Changing a minibinder against an HTH arsR-type domain-containing protein

The target, an HTH arsR-type domain-containing protein: MKIDDAAARLEALGNPTRLRIYRALVRAGHAGMPVGRLQDRLRIPASTLSHHVKALVSVGLISQVREGTTLICHAQYDTMQGLVDFLAAECCADETECKEAKTAA

The starting binder, 68 residues in three helices: MSWERARRLIEASRRTLRRLRRAGRITELAERGARALFEAYYIALMRLDGASEEEIERAWREFDEARR

Predicted starting complex, target first:
């Protein structure tokens, strides 16, 4: 993962509506949430939700899986882990605070 | 999973974000997104550790209070 890719993913999460979407899906857990229920929770127009969901899918932060006639949205935990790992590794590359990070142990 | 390791990863990540922000490589919008990322990471670890729904809901309330 490159810094520009990480920045794009983080900026997608910073948008107020996309932030609400992502947090709702994380609260739902691994089961995810049907897009209709997500809309009901957020109380935003269907077209607005669709636009933002597509943006989050395009950067890999969420996915949609079809179950019958229903689309289920999921937070992508692999992407989440990859972002944290990337940011933490960038700290250790040339950051003195990373080397000074200590625990009581 | 070790909570100590997870906490160290988040702290290191926050230091990286501060550095990148000072260097103009990321925006304030990205820092807002990173907060959501860290909340999500913490909740995911709570679930893996077997936290109850009540414990998870309490954590979300703490995150919401911290944002106010």
């Amino acid at each position: 993962m490159k810094i520009d890719d990480a920045a794009a993913r983080l900026e997608a999460l910073g948008n107020p509506t996309r932030l609400r979407i992502y947090r709702a899906l994380v609260r739902a857990g691994h089961a995810g949430m049907p897009v209709g229920r997500l809309q009901d929770r957020l109380r935003i127009p269907a077209s607005t939700l669709s636009h933002h969901v597509k943006a989050l899918v395009s950067v890999g932060l969420i996915s949609q899986v079809r179950e019958g006639t229903t689309l289920i949205c999921h937070a992508q935990y692999d992407t989440m882990q990859g972002l944290v790992d990337f940011l933490a590794a960038e700290c250790c590359a040339d950051e003195t605070e990373c080397k000074e990070a200590k625990t009581a142990a | 999973m070790s909570w100590e390791r997870a906490r160290r990863l988040i702290e290191a990540s926050r230091r990286t974000l501060r550095r990148l922000r000072r260097a103009g490589r990321i925006t304030e919008l990205a820092e807002r997104g990173a907060r959501a990322l860290f909340e999500a990471y913490y909740i995911a670890l709570m679930r893996l550790d077997g936290a109850s729904e009540e414990e998870i809901e309490r954590a979300w309330r703490e995150f919401d209070e911290a944002r106010r």

The site is mostly helical. The target offers hydrophobic side chains, including L10, L19, V26, M80, V84 and L87, alongside charged E11, R23, R27 and E90. All structures and shifts in binding described here are computational predictions, not observations. Each design is made from the running best, initially the starting binder, and compared with it.

1. Binder F38 has no steady target contact, while R47 hydrogen-bonds to the backbone of target V26 and R27. What follows from F38V with R47E? Predicted affinity is far lower, and no reliable bound arrangement emerges. Glutamate cannot donate arginine's hydrogen bonds, a plausible cause, though the two changes are not separated.

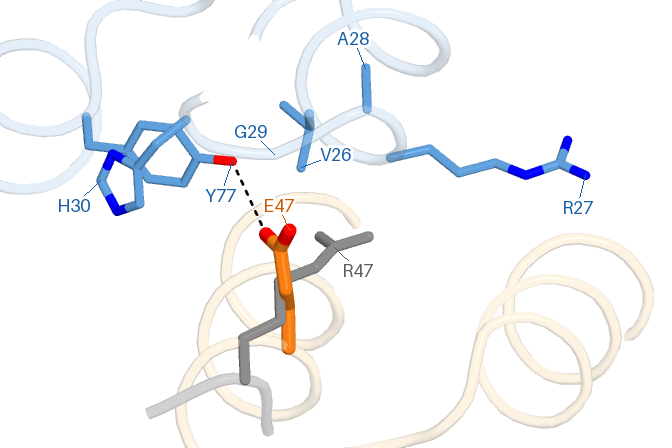
R47E near target V26, R27 and Y77, with the old side chain gray, the new one orange and target residues blue. In every panel, a dashed line is a polar contact in that particular model; the text counts only contacts that most of the models share.

2. How does T16I fare, given that binder T16 rests against target L87, E90 and C91 and hydrogen-bonds to the backbone of L87 and C91? It ranks lower. Isoleucine still meets E90 and C91 but has no hydroxyl for those bonds, which probably explains the predicted loss.

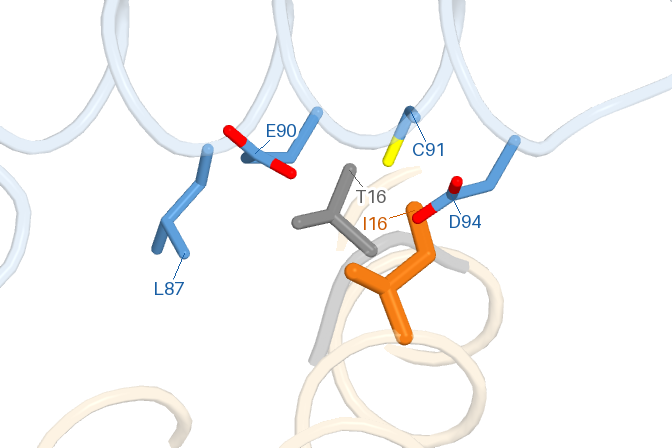
T16I beside target L87, E90 and C91.

3. Binder loop residue R25 grazes target I3 and D4, and binder A30 sits against target L10 and E11. What do R25Q and A30V do? Predicted affinity decreases. Q25 has no steady contact and V30 keeps alanine's partners, while binder T27 loses its hydrogen bond to target E11. Either change might shift the loop.

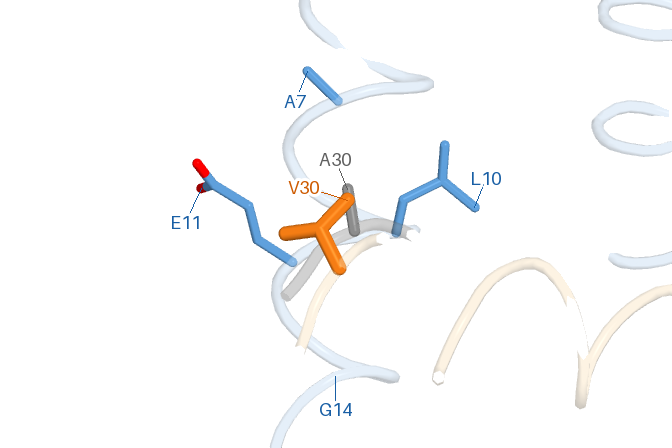
A30V among target A7, L10, E11 and G14.

4. What if A30G removes the methyl group facing target L10 and E11, while E39Q neutralizes the binder's salt bridge partner for target R23? The predicted loss is large, and the binder cannot be placed with confidence. Lost packing, a more flexible helix or the missing charge could each contribute.

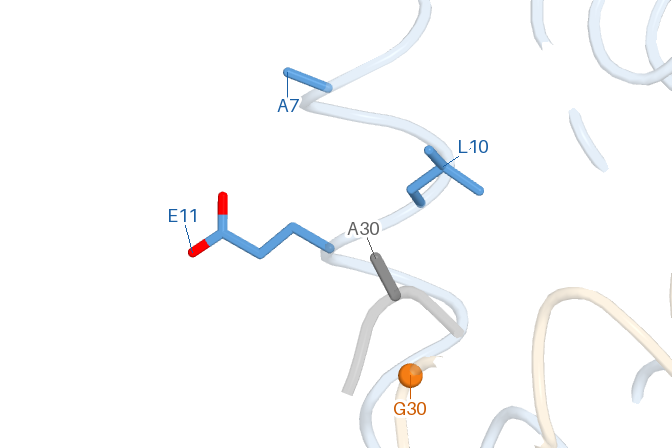
A30G near target A7, L10 and E11.

5. Binder A34 only brushes target L10, and binder A66 has no steady contact. Where does a design with A34G and A66R rank? Higher, and it becomes the running best. Neither position gains a partner, although binder E53 forms a salt bridge with target R27. The local contacts do not explain the predicted gain.

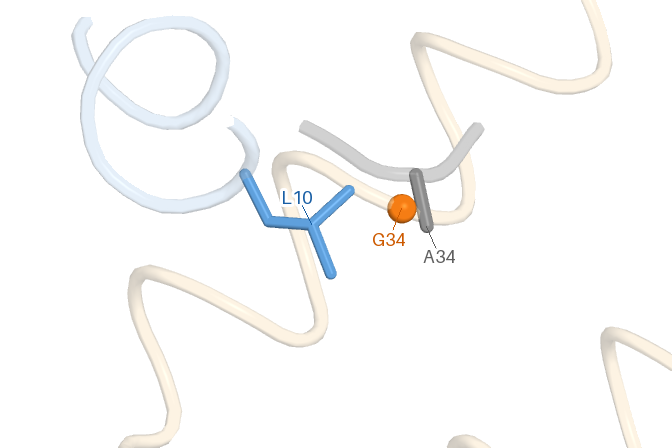
A34G beside target L10.

6. Binder F38 now leans on target L87, while binder Y42 has no steady partner. What comes of F38V with Y42E? Predicted affinity increases, and both changes carry forward. Neither new residue steadily touches the target, but binder L37 trades target V84 for Y22, suggesting an indirect adjustment. The result also casts suspicion on R47E in design 1.

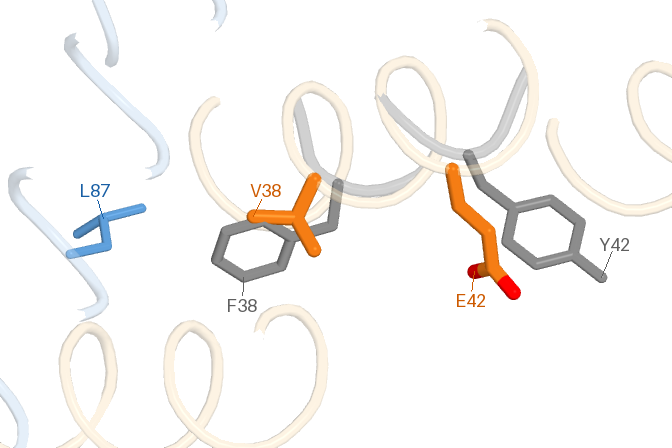
F38V and Y42E with target L87.

7. Does R15Y matter, now that binder R15 only skims target C91? Predicted affinity is essentially unchanged, so the running best keeps arginine. Tyrosine reaches target A101 while binder R19 leaves target D94. A new contact need not bring a net benefit.

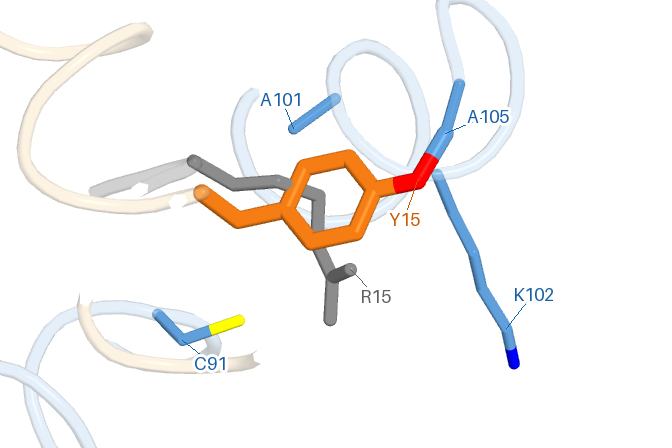
R15Y near target C91 and A101.

8. Binder A44 touches target Y77, and binder F63 has no steady contact. How do A44G and F63W fare together? The design ranks far lower. W63 reaches target L19 and R23, but G44 loses Y77. That loss, a helix loosened by glycine or the bulk of tryptophan may be responsible.

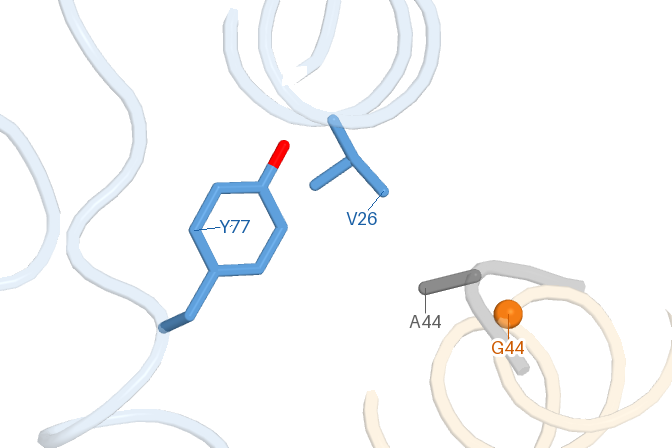
A44G with target V26 and Y77.

9. What happens when L17M replaces a binder leucine lying against target L87? Predicted affinity decreases sharply. Methionine still touches L87, so the contacts explain little, although binder E57 stops packing against target R27. Branched leucine may fit this spot better than a more flexible chain.

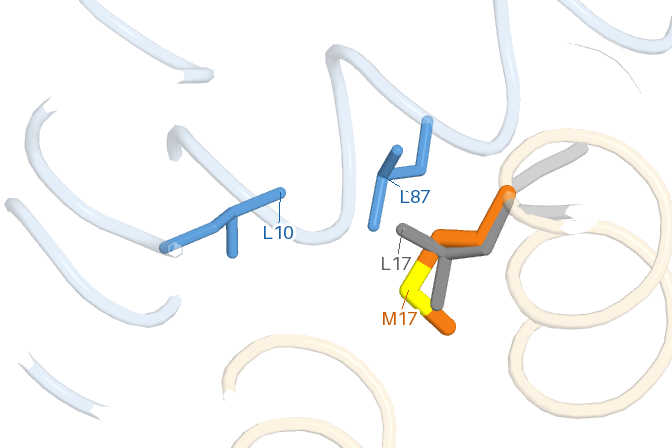
L17M near target L10 and L87.

10. Neither V38 nor R66 of the binder steadily touches the target. What do V38P and R66E bring? A large predicted loss, with no dependable bound structure. Proline may disrupt the second helix, which carries much of the interface, but the charge reversal could also matter.

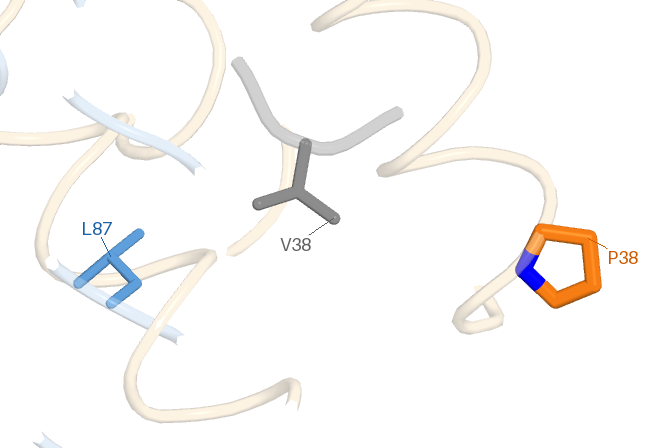
V38P near target L87, with the variant laid onto the earlier design's pose.

11. Binder L45 also lacks a steady target contact. How does L45Q rank? Higher, making it the running best. Q45 stays off the target, while binder L9 and L20 pick up target V84 and F86, respectively, and binder L37 loses target L10 and M80. The polar side chain may act indirectly on how the helices settle.

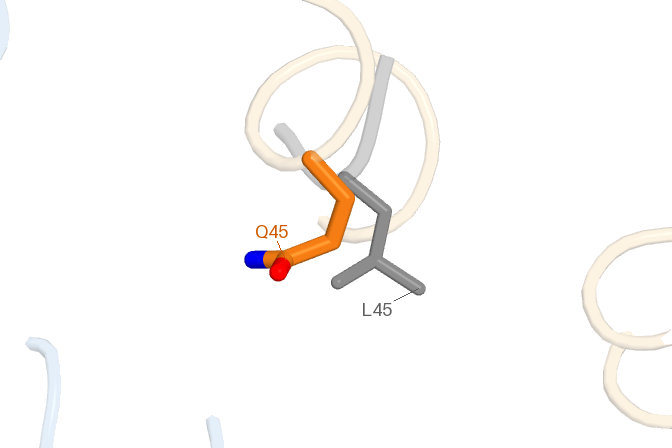
L45Q, with no target residue close enough to be drawn.

12. Binder Y41 lies across target M80, Q81 and V84 and hydrogen-bonds to Q81, while binder F63 now meets target L19 and R23. What is the effect of Y41W with F63Y? Predicted affinity is lower. W41 keeps the packing without the hydrogen bond, and Y63 retains only R23. Either missing interaction could account for it.

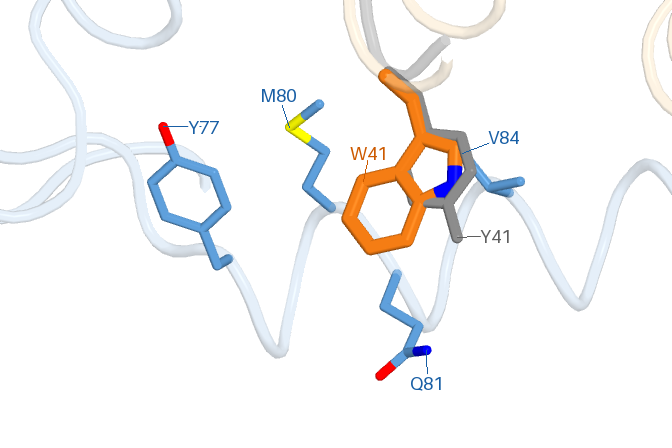
Y41W with target Y77, M80, Q81 and V84.

13. Binder L20 contacts target I3 and F86, and binder A30 still faces target L10 and E11. How do L20G and A30N turn out? The predicted loss is large. Neither replacement holds a steady contact. Glycine removes a hydrophobic side chain, and asparagine may be too large or polar for alanine's place.

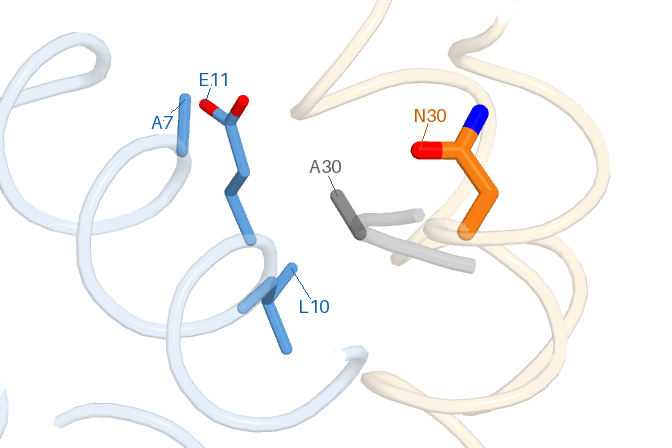
A30N near target A7, L10 and E11.

14. Binder T16 touches target L87 and E90 and hydrogen-bonds to the L87 backbone, while binder G33 grazes target L10, L13 and G14. What about T16V with G33A? Predicted affinity is much lower. V16 contacts target L87, E90 and C91, and A33 meets target L13, but the hydrogen bond is gone. As with T16I, the hydroxyl seems important, though crowding at position 33 is also possible.

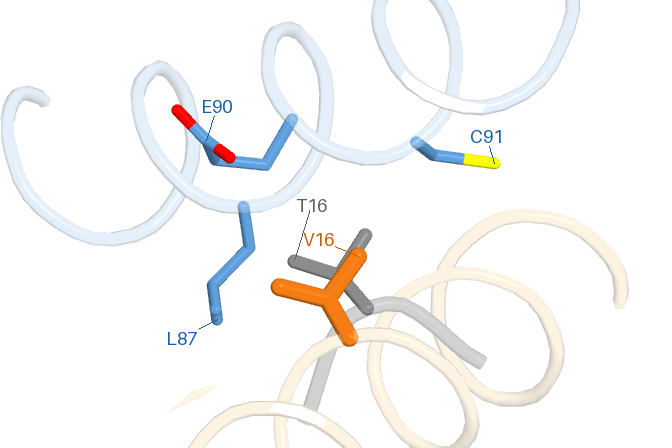
T16V beside target L87, E90 and C91.

15. Binder A36 touches target L19, and binder W60 spans target R23, V26 and R27. Where do A36E and W60Y leave the design? It ranks far lower. E36 keeps L19 and adds a salt bridge to R23, but Y60 holds only R27. The smaller ring may cost more than the bridge returns, or a charge may sit poorly beside L19.

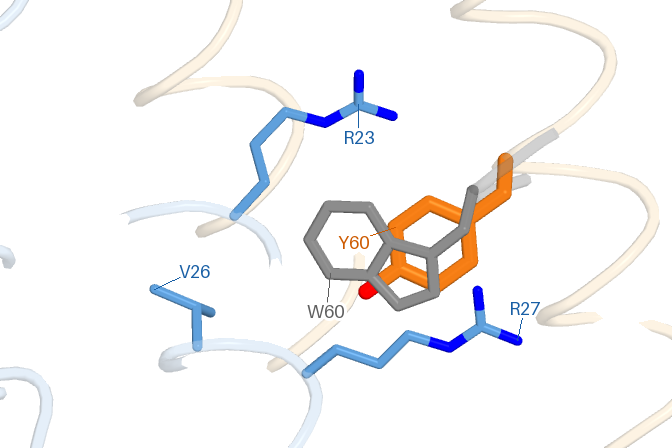
W60Y with target R23, V26 and R27.

16. What does L37V do to a binder position nestled against target L13, Y22 and L83? Predicted affinity decreases greatly. Valine keeps L13 and L83 but exchanges Y22 for target M80, and binder T16 loses its hold on target L87. The shorter side chain, less suited to a helix, probably alters how the binder seats.

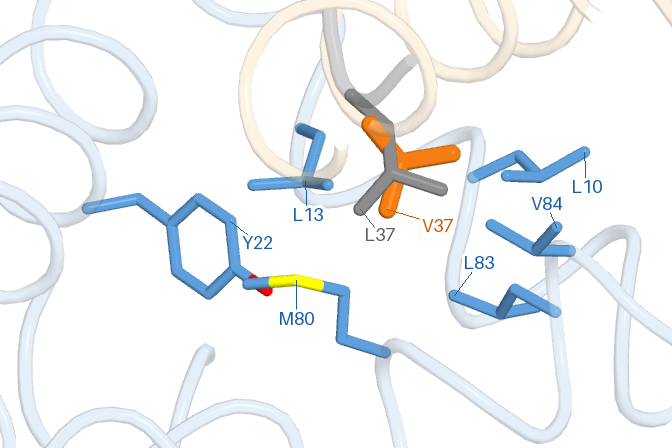
L37V among target L13, Y22, M80 and L83.

17. How does W60F fare alone, replacing the binder tryptophan that covers target R23, V26 and R27? Predicted affinity is far lower. Phenylalanine retains both arginines but, like tyrosine, misses V26, and binder T16 again parts from target L87. Tryptophan's larger ring system appears necessary to cover this patch.

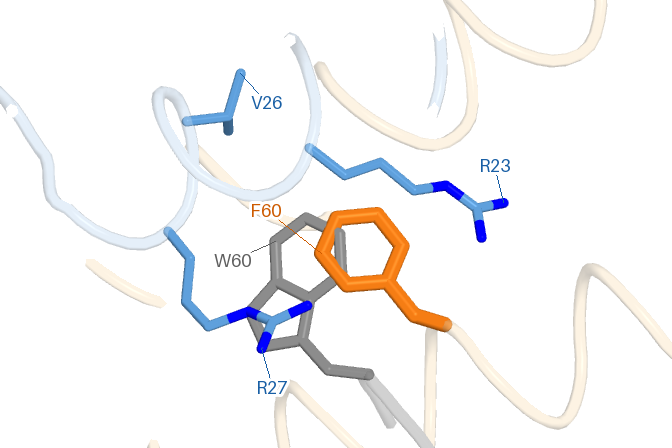
W60F with target R23, V26 and R27.

18. Binder R32 makes only glancing contact with target G14. What results from R32Q? The design ranks lower. Q32 has no steady contact, and binder L20, L29 and F63 lose target F86, E11 and L19, respectively, as other contacts form. A shift across the interface is plausible, but its cause is unclear.

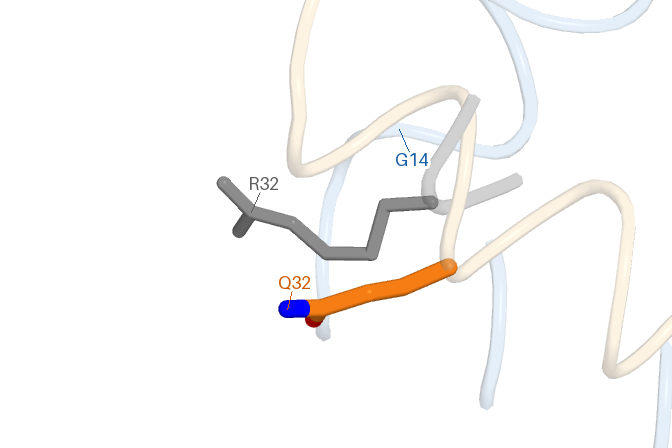
R32Q near target G14.

The best overall is design 11, which carries A34G, F38V, Y42E, L45Q and A66R. Its predicted affinity is far higher than the starting binder's, and its interface is modelled with confidence.

Its sequence: MSWERARRLIEASRRTLRRLRRAGRITELAERGGRALVEAYEIAQMRLDGASEEEIERAWREFDERRR

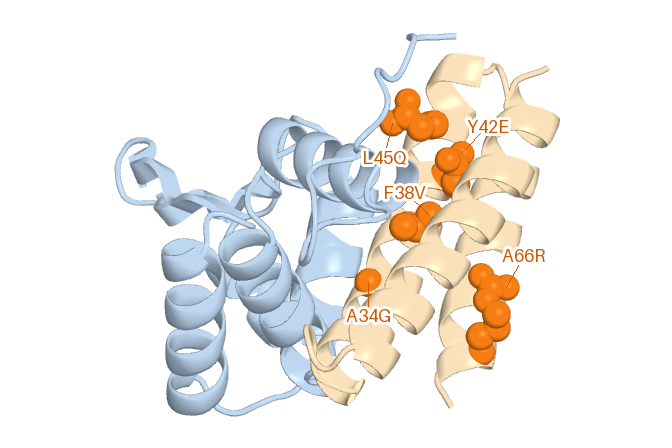
The whole final complex, with the target pale blue, the binder pale orange and the side chains that differ from the start as orange spheres.

The predictions favor a binder with closely fitted hydrophobic side chains and a few well-placed polar groups. Single changes give the clearest support: tryptophan at binder position 60 across target R23, V26 and R27; leucine at 37 against target L13, Y22 and L83; leucine at 17 against target L87; and threonine at 16, hydrogen-bonded to that residue's backbone. Paired changes suggest, less firmly, keeping alanine at 30 by target L10 and E11, leucine at 20 by target I3 and F86, and tyrosine at 41 for its hydrogen bond to target Q81. In the final model, the binder's acidic E57 and D64 also pair with target R27 and R23, respectively.

The predicted gains come from positions left with little or no target contact, including a polar replacement for binder L45. The predictions disfavor shrinking or reshaping the main hydrophobic anchors, even conservatively, and removing the hydroxyl at 16. Proline in the second helix and charge reversal at binder R47 also look risky, though neither is tested alone.